The binder covers a largely hydrophobic surface of its target, an HTH cro/C1-type domain-containing protein, where helices meet strands and several acidic side chains lie nearby.

Target sequence: MTTLKERLKESRKKAGKTQAEVAEAVKMSQPAYQALESGKNQKSSFLPQIAQFLGVDVLWLQNGETNKNAGAVVSLNKLDIEAFKKQHNILDSDDAVLFSKIIEKPFVISKRWVPVKAYSKMGMDGYFSDMGYEGNGGDGYIPTHAAGEKAYGIKGTGDSMFPAIRNGWFVVCDPDAEPVPMEFVQVCLKDGRCTIKEFIGIQNDVLSLIAVNGGERLTFNMDEVESVTAITDIVPPSQHKPEHPNSY

Starting minibinder, 63 residues: MSRRENRRRDRAVLRLMELFIFWLFRKQYGPELEAREYRAAKGVLRALKREYRRERRAARRRQ

Folding the sequences together gives this model.
């Protein structure tokens, strides 16, 4: 667990700011700010504004804790922005000035809460099926970043995917994402069975896969396959919510 | 400013954002990004594009 002074110093350096710049931005004296970074003071009413200016989460800055329901605030390093412009010979046109103005501001990468679909428990063979009800029997929500609007979660059960996807952990499936070789996919067959496998590729109407828990190779003719859906995230059970956090 | 001029500026700025984000990711992870790194970069870029559009919409309302 890091200390306040460590979090402040690291956040400021990552944001490419001097202590004077931080103090000026939040309207506090530079000596008062320095006292926080040295550890002489461990509290300040300015910490929320400092967190906002440095592009970090307020609760994390104050306490070292992560706010599980807040979007991530990101500040891109100003030195990286300047190095990029120099390396690519980007002149200070009106477009380049506007680019810099926007990219230098902190921005929020919001967590999206995706619904967990109701599926049967996974058998030892790794197959599961859709239980066929919606709205009343959803299994809550999990957070992920950058998910498309059609993304959903699946709760992993059993040991058929150990150690990559553990019992009780969730995966995020995104129909709008491209399957990627060497990564996981959900494959649903026309007979209603679904499975999670490592994706090799599709060639000559044959879908080639590898079992997640070992090197066993599997193939299906594409005429047997209802869908192949990319898995874009793996989410621990501690982040699951029975209800959508923003529905109230 | 005309609709054509606004669309040109938007394309130019969004292109710069894309170039920067992938430059940054390749600097961090190497010149050939793995698929998960590529998806992460696209996610950051999507968030930035949303911020850009919000800022542009707000700026037009102030004028």
């Amino acid at each position: 667990m890091t200390t306040l002074k460590e979090r402040l110093k690291e956040s400021r350096k990552k944001a490419g700011k001097t202590q004077a710049e931080v103090a000026e931005a939040v309207k506090m004296s530079q000596p008062a700010y320095q006292a926080l970074e040295s550890g002489k003071n461990q509290k300040s009413s300015f910490l929320p504004q400092i967190a906002q200016f440095l592009g970090v989460d307020v609760l994390w800055l104050q306490n070292g804790e992560t706010n599980k329901n807040a979007g991530a605030v990101v500040s891109l390093n100003k030195l990286d922005i300047e190095a990029f412009k120099k390396q690519h010979n980007i002149l200070d046109s009106d477009d380049a000035v506007l680019f810099s103005k926007i990219i230098e501001k902190p921005f929020v990468i919001s967590k999206r809460w995706v619904p967990v679909k109701a599926y049967s428990k996974m058998g030892m063979d790794g197959y599961f099926s859709d239980m066929g009800y919606e709205g009343n029997g959803g299994d809550g929500y999990i957070p992920t970043h950058a998910a498309g609007e059609k993304a959903y979660g699946i709760k992993g059960t059993g040991d058929s995917m150990f150690p990559a996807i553990r019992n009780g952990w969730f995966v995020v499936c995104d129909p709008d994402a491209e399957p990627v070789p060497m990564e996981f996919v959900q494959v649903c067959l026309k007979d209603g069975r679904c499975t999670i496998k490592e994706f090799i590729g599709i060639q000559n109407d044959v879908l080639s896969l590898i079992a997640v828990n070992g090197g066993e190779r599997l193939t299906f003719n594409m005429d047997e396959v209802e869908s192949v859906t990319a898995i874009t995230d793996i989410v621990p059970p501690s982040q699951h919510k029975p209800e959508h956090p923003n529905s109230y | 400013m005309s609709r054509r001029e606004n669309r040109r500026r938007d394309r130019a700025v969004l292109r710069l954002m894309e170039l920067f984000i992938f430059w940054l990711f390749r600097k961090q992870y190497g010149p050939e990004l793995e698929a998960r790194e590529y998806r992460a970069a696209k996610g950051v870029l999507r968030a930035l594009k949303r911020e850009y559009r919000r800022e542009r919409r707000a700026a037009r309302r102030r004028q």

The binder's first helix lies across target F84, L98 and F99, while its second runs over target I102 and F107 and reaches E183. All structures and outcomes here come from computed predictions, not from measurements. Each step makes one substitution in the parent, the best design so far.

## Step 1: position 13

Q: Is V to L at position 13 predicted to harm or help the complex?

A: Harm it. V13, on the binder's first helix, nestles against target D95, L98 and F99. The leucine variant cannot be placed reliably, perhaps because the longer side chain crowds this spot.

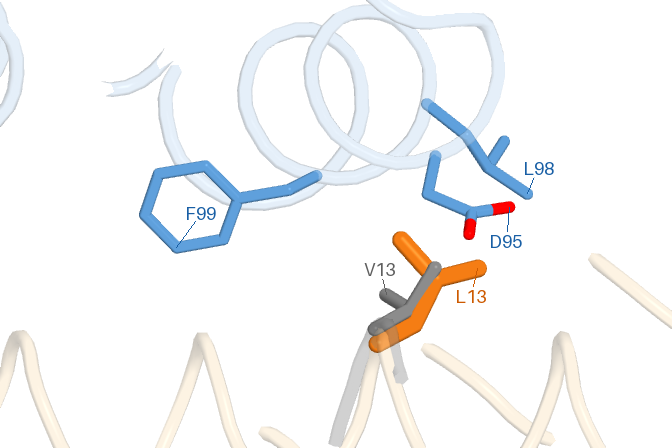
V to L at position 13 is overlaid on the parent's pose, with the old side chain gray, the new one orange, and target D95, L98 and F99 blue. Each close-up shows one of several predicted models, with close polar atoms joined by dashes; a bond that most other predictions lack is treated as absent in the text.

## Step 2: position 20

Q: If the parent acquires F to V at position 20, which way does predicted binding move?

A: Downward. The binder's F20 ring reaches from the first helix to target L76, D80, I81, F84, F99 and I103. Valine is probably too small to span this patch, and its variant has no dependable binding arrangement.

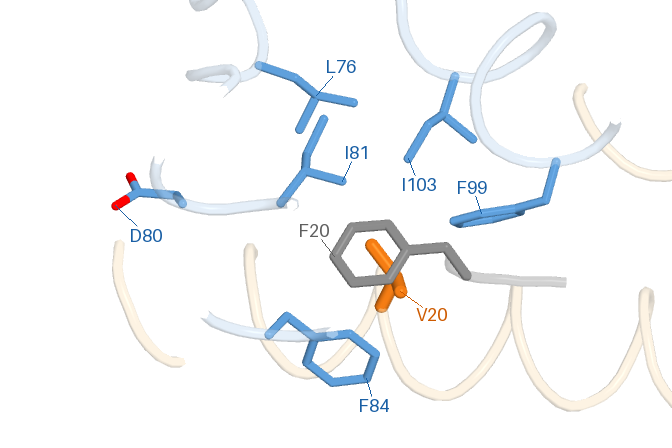
F to V at position 20 is shown among target L76, D80, I81, F84, F99 and I103.

## Step 3: position 47

Q: With A to W at position 47, is the binder expected to hold on more firmly?

A: No, less firmly. A47, on the binder's second helix, sits against target strand residues F107 and I109. The variant's placement is uncertain, but a gap that suits a methyl group may not admit a double ring.

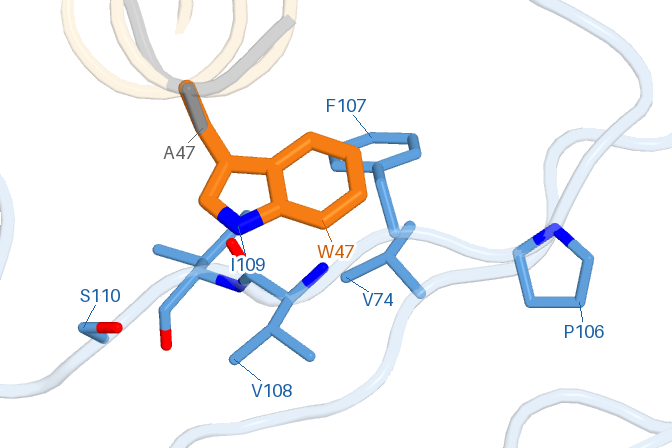
A to W at position 47 is overlaid on the parent's pose near target F107 and I109.

## Step 4: position 23

Q: Is W to K at position 23 a predicted improvement on the parent?

A: No, a setback. The binder's first-helix W23 rests on target D80, A83, F84 and H88 and hydrogen-bonds to Q87. Lysine yields no trustworthy pose; its charge could suit D80, but presumably cannot make up for the broad ring.

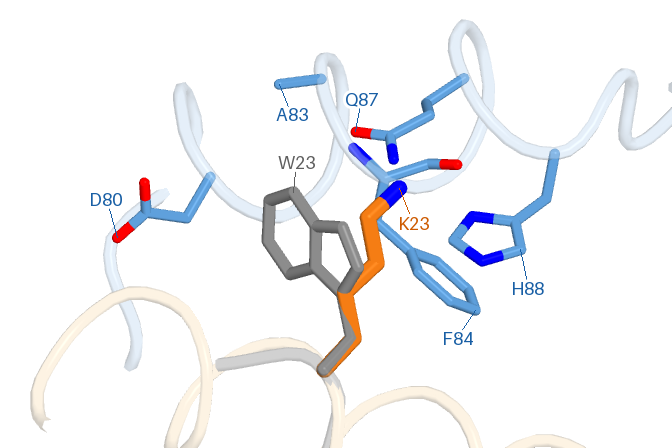
W to K at position 23 is overlaid on the parent's pose beside target D80, F84 and Q87.

## Step 5: position 23

Q: Is W to L at position 23 harmful or helpful to the modelled complex?

A: Harmful, and the binder's location is again unresolved. Leucine is hydrophobic, but smaller than tryptophan and unable to make its hydrogen bond to target Q87. Together, the two substitutions suggest that the ring's size, its hydrogen bond, or both matter.

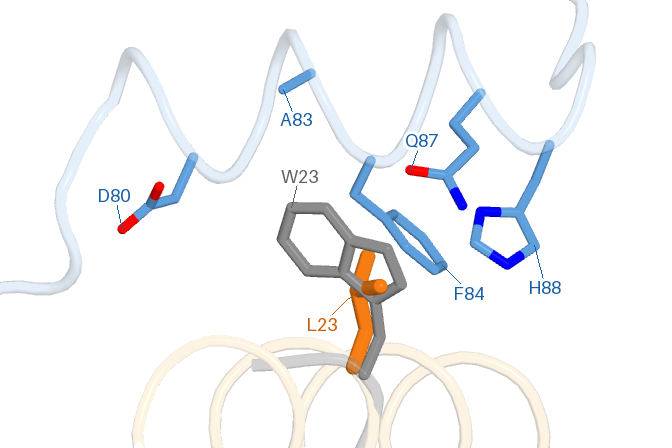
W to L at position 23 is overlaid on the parent's pose beside target F84, Q87 and H88.

## Step 6: position 44

Q: Suppose the parent takes V to R at position 44: where does predicted binding go?

A: Down. V44, on the binder's second helix, touches target F107. A long, charged arginine may fit poorly in this nonpolar spot, though the modelled complex is too uncertain to show it.

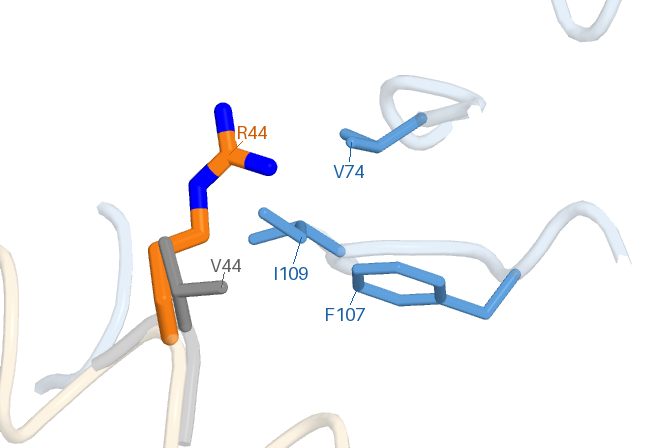
V to R at position 44 is overlaid on the parent's pose near target V74, F107 and I109.

## Step 7: position 29

Q: Does Y to F at position 29 give a firmer predicted hold?

A: No, a weaker one, with no reliable pose. The substitution removes a hydroxyl from the binder's first helix. Y29 has no consistent contact with the target, so the interface does not explain this result.

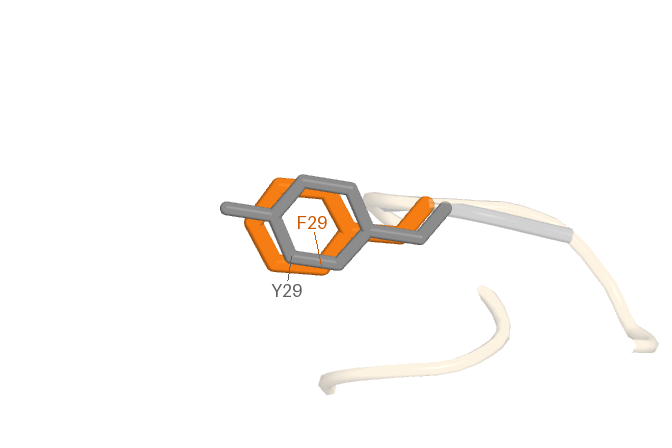
Y to F at position 29 is overlaid on the parent's pose, with no target residue close enough to draw.

## Step 8: position 39

Q: Is R to K at position 39 expected to improve on the parent?

A: No, it is roughly equal. On the binder's second helix, R39 forms a salt bridge with target E183, whereas lysine pairs with target D233. Binder E51 also loses contact with target F107. One charge pair seems to stand in for another, and the starting design remains the parent.

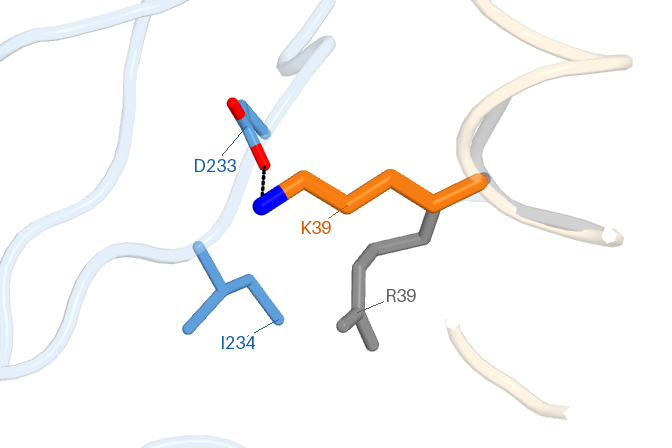
R to K at position 39 is shown near target D233 and I234, with the parent overlaid on the new pose.

## Step 9: position 39

Q: Is R to Y at position 39 computed to be harmful or helpful?

A: Helpful, by a large margin. The salt bridge to target E183 goes, but tyrosine lies against target F184, I231, T232, D233 and I234. It hydrogen-bonds to the backbones of F184 and I231, and its own backbone bonds to target H145.

Elsewhere, binder A35 gains target A164 and F184, binder R36 gains target W169, and binder F20 loses target L76. A ring tipped with a hydroxyl probably anchors the helix by meeting both nonpolar side chains and polar backbone. This variant becomes the parent.

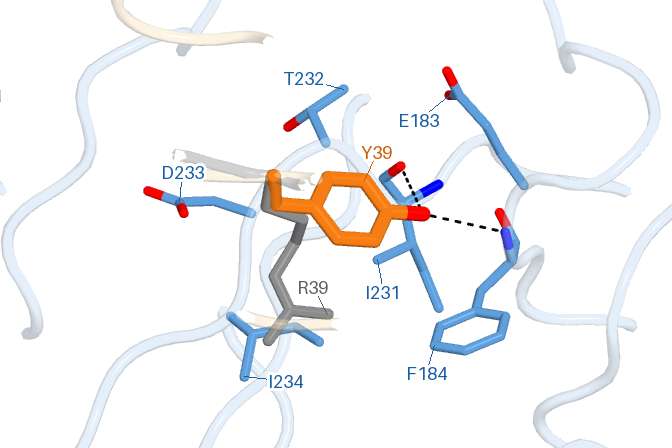
R to Y at position 39 is shown among target E183, F184, I231 and I234, with the previous parent overlaid on the new pose.

## Step 10: position 35

Q: If the new parent acquires A to V at position 35, which way does predicted binding move?

A: It stays about flat. On the second helix, valine keeps alanine's contacts with target A164 and F184 and adds I234, while binder M17 gains target I103. Binder Y39 loses its hydrogen bonds to target H145 and I231, so gains and losses may cancel. The parent keeps alanine.

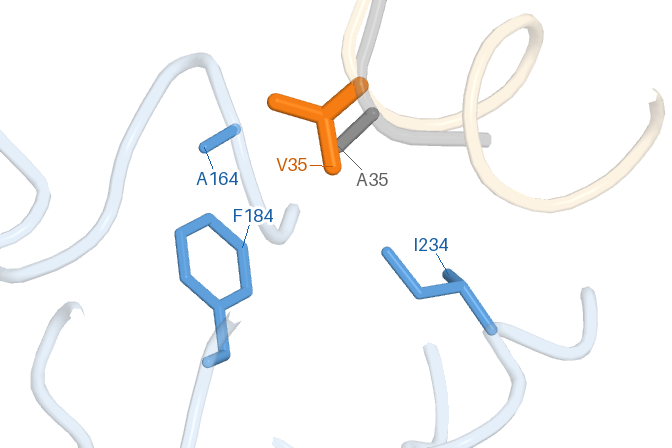
A to V at position 35 is shown beside target A164, F184 and I234.

## Step 11: position 9

Q: With R to N at position 9, is the modelled grip firmer?

A: No, it is looser. The binder's first-helix R9 forms salt bridges with target D94 and D95 and leans on L98. Short, neutral asparagine only grazes D95, and binder R8 loses its own bridge to D95. Leaving this acidic patch unpaired is a plausible cost.

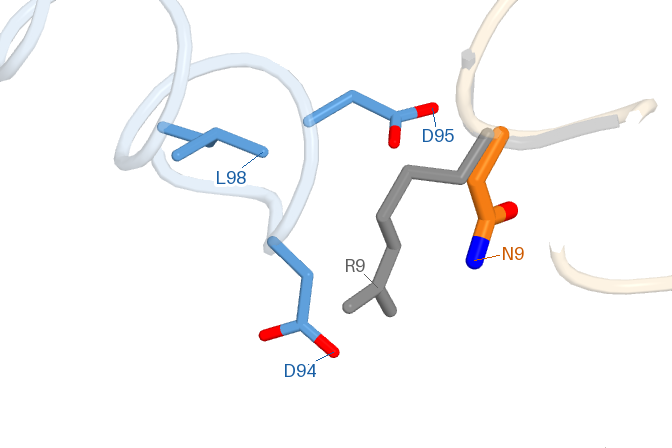
R to N at position 9 is shown beside target D94, D95 and L98.

## Step 12: position 13

Q: Does V to Q at position 13 count as a predicted improvement?

A: No, it is a large setback. Glutamine keeps valine's contacts with target D95 and L98, adds A96, and trades packing against F99 for hydrogen bonds to the L98 and F99 backbone. Binder R9, F20 and W23 lose target L98, D80 and H88 respectively, although F20 regains target L76. Binder R62 also nears the like-charged target K101. As with leucine, a side chain longer than valine seems to upset the fit.

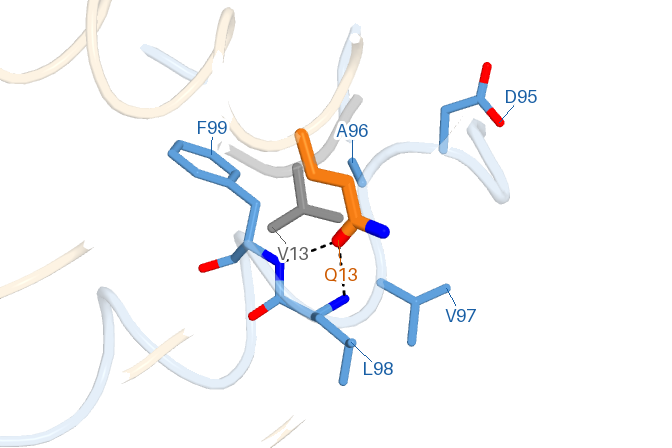
V to Q at position 13 is shown beside target D95, A96, L98 and F99.

## Step 13: position 19

Q: Is L to T at position 19 expected to harm or help binding?

A: Harm it. Both side chains reach target F84 from the first helix, but binder F20 loses target D80 and binder Y39 loses its bond to target H145. Smaller, more polar threonine probably covers the F84 ring less well.

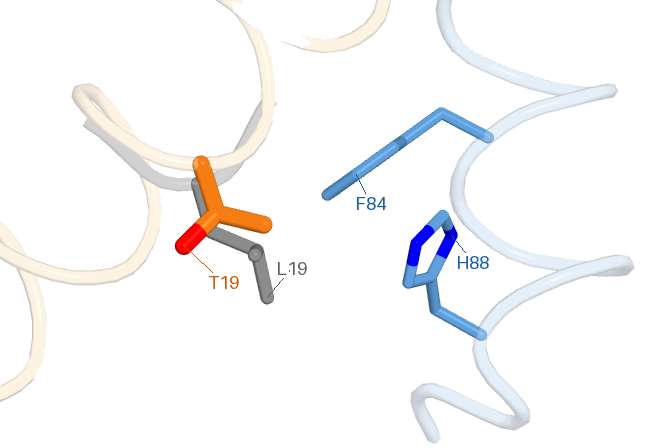
L to T at position 19 is shown beside target F84 and H88.

## Step 14: position 20

Q: Given F to W at position 20, where does computed binding head?

A: Downward. Tryptophan keeps all of phenylalanine's partners and adds target L76, while binder Y39 loses its bond to target H145. The contacts offer no clear explanation, but with valine also worse, this patch may be sized for phenylalanine.

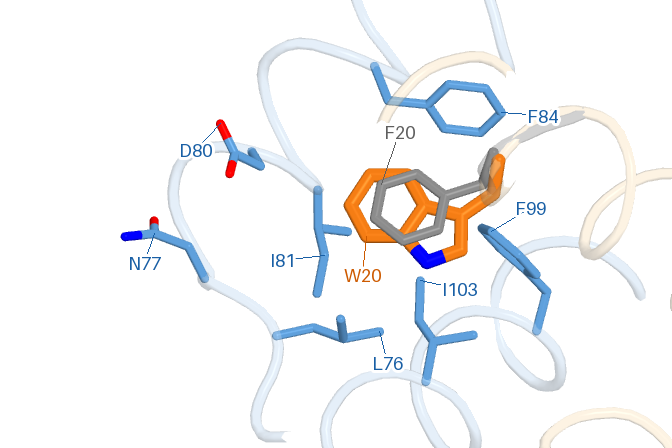
F to W at position 20 is shown among target L76, F84, F99 and I103, with the parent overlaid on the new pose.

## Step 15: position 19

Q: With L to P at position 19, is the binder predicted to hold more firmly?

A: No, less firmly. Proline still touches target F84, and binder F20 swaps target D80 for L76, while binder Y39 loses its bond to target H145. Like threonine, proline offers less nonpolar surface than leucine, and it may also strain the helix.

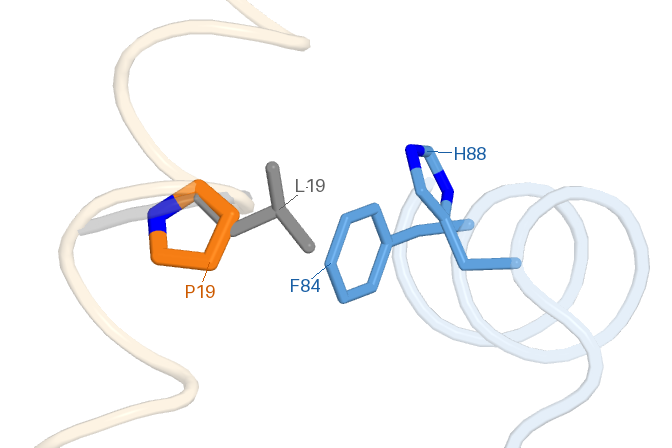
L to P at position 19 is shown beside target F84 and H88.

## Step 16: position 51

Q: Is E to F at position 51 predicted to improve on the parent?

A: Yes, it is an improvement. On the binder's second helix, glutamate touches only target F107, whereas phenylalanine also reaches I102 and K105. A ring likely suits these neighbors, including lysine's hydrocarbon stem, better than a carboxylate does. Binder V44 loses target F107, and binder Y39 loses its bond to target H145, so that bond appears dispensable. This variant becomes the parent.

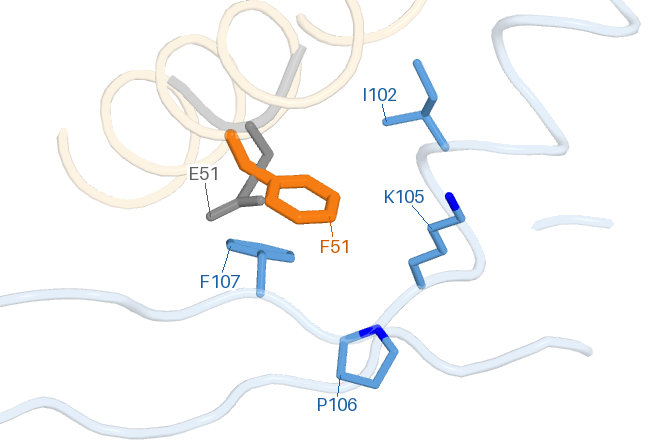
E to F at position 51 is shown beside target I102, K105, P106 and F107.

## Step 17: position 9

Q: Is R to T at position 9 harmful or helpful in the prediction?

A: Neither; it is roughly neutral. Threonine gives up the salt bridges to target D94 and D95 and only brushes D95 and L98. Unlike asparagine, it leaves binder R8 paired with D95, which may explain the milder result, though the parents also differ. The parent keeps arginine.

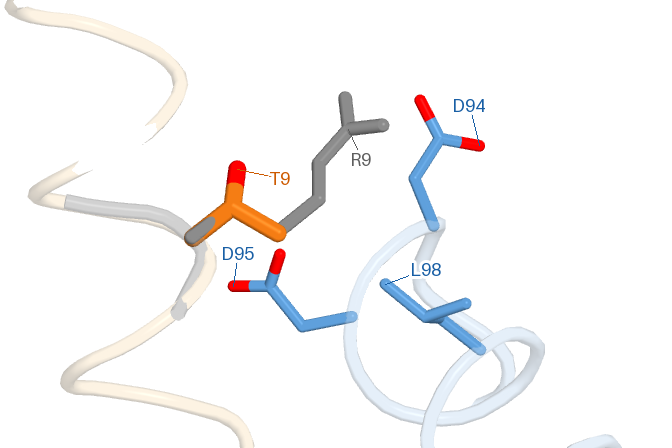
R to T at position 9 is shown beside target D94, D95 and L98.

## Step 18: position 36

Q: If the parent takes R to Y at position 36, which way does predicted binding move?

A: Probably nowhere. On the second helix, tyrosine keeps arginine's contacts with target W169 and I234 but loses P236. Binder E34 gains a salt bridge to target R166, and binder Y39 and V44 pick up target E183 and F107 respectively. These additions bring no clear benefit, and the parent is unchanged.

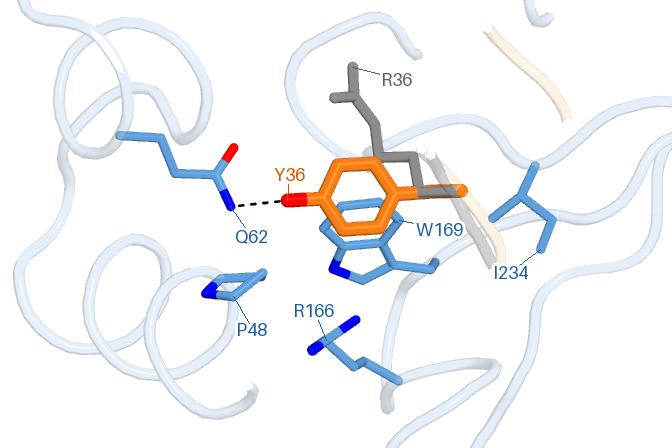
R to Y at position 36 is shown near target R166, W169 and I234, with the parent overlaid on the new pose.

## What the predictions favor

The best design carries R to Y at position 39 and E to F at position 51. It is predicted to bind far better than the start, with a confidently modelled interface.

Final sequence: MSRRENRRRDRAVLRLMELFIFWLFRKQYGPELEAREYYAAKGVLRALKRFYRRERRAARRRQ

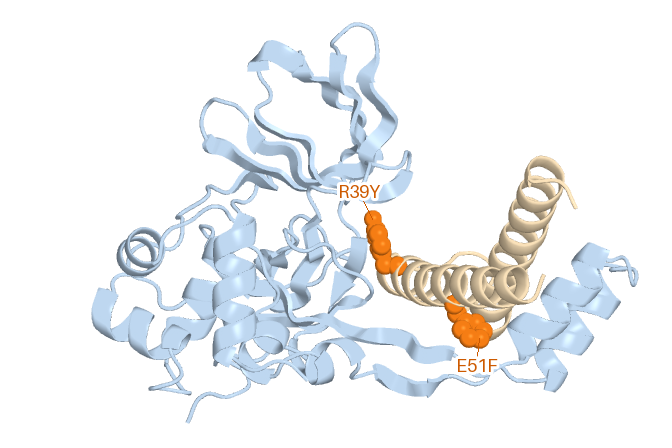
The whole final complex shows the target in pale blue and the binder in pale orange, with the substituted side chains Y39 and F51 as orange spheres.

On the binder's second helix, the predictions favor tyrosine at 39, which combines packing with hydrogen bonds to the backbone of target F184 and I231, and phenylalanine at 51, against target I102, K105 and F107. Between them, compact nonpolar V44 and A47 suit the target's strand surface.

On the first helix, they favor valine at 13 against target L98 and F99, and leucine at 19, phenylalanine at 20 and tryptophan at 23 around target F84. Keeping a positive charge paired with target D95 also seems useful. Binder positions 9, 35 and 36 tolerate threonine, valine and tyrosine respectively, without clear gain.

The predictions argue against longer side chains at binder position 13, threonine or proline at 19, resizing 20, removing the ring at 23, arginine at 44 and bulk at 47. They also disfavor asparagine at 9 and, for unclear reasons, phenylalanine at 29. Overall, they favor aromatic rings where the target has room for them and small nonpolar side chains where the fit is already close.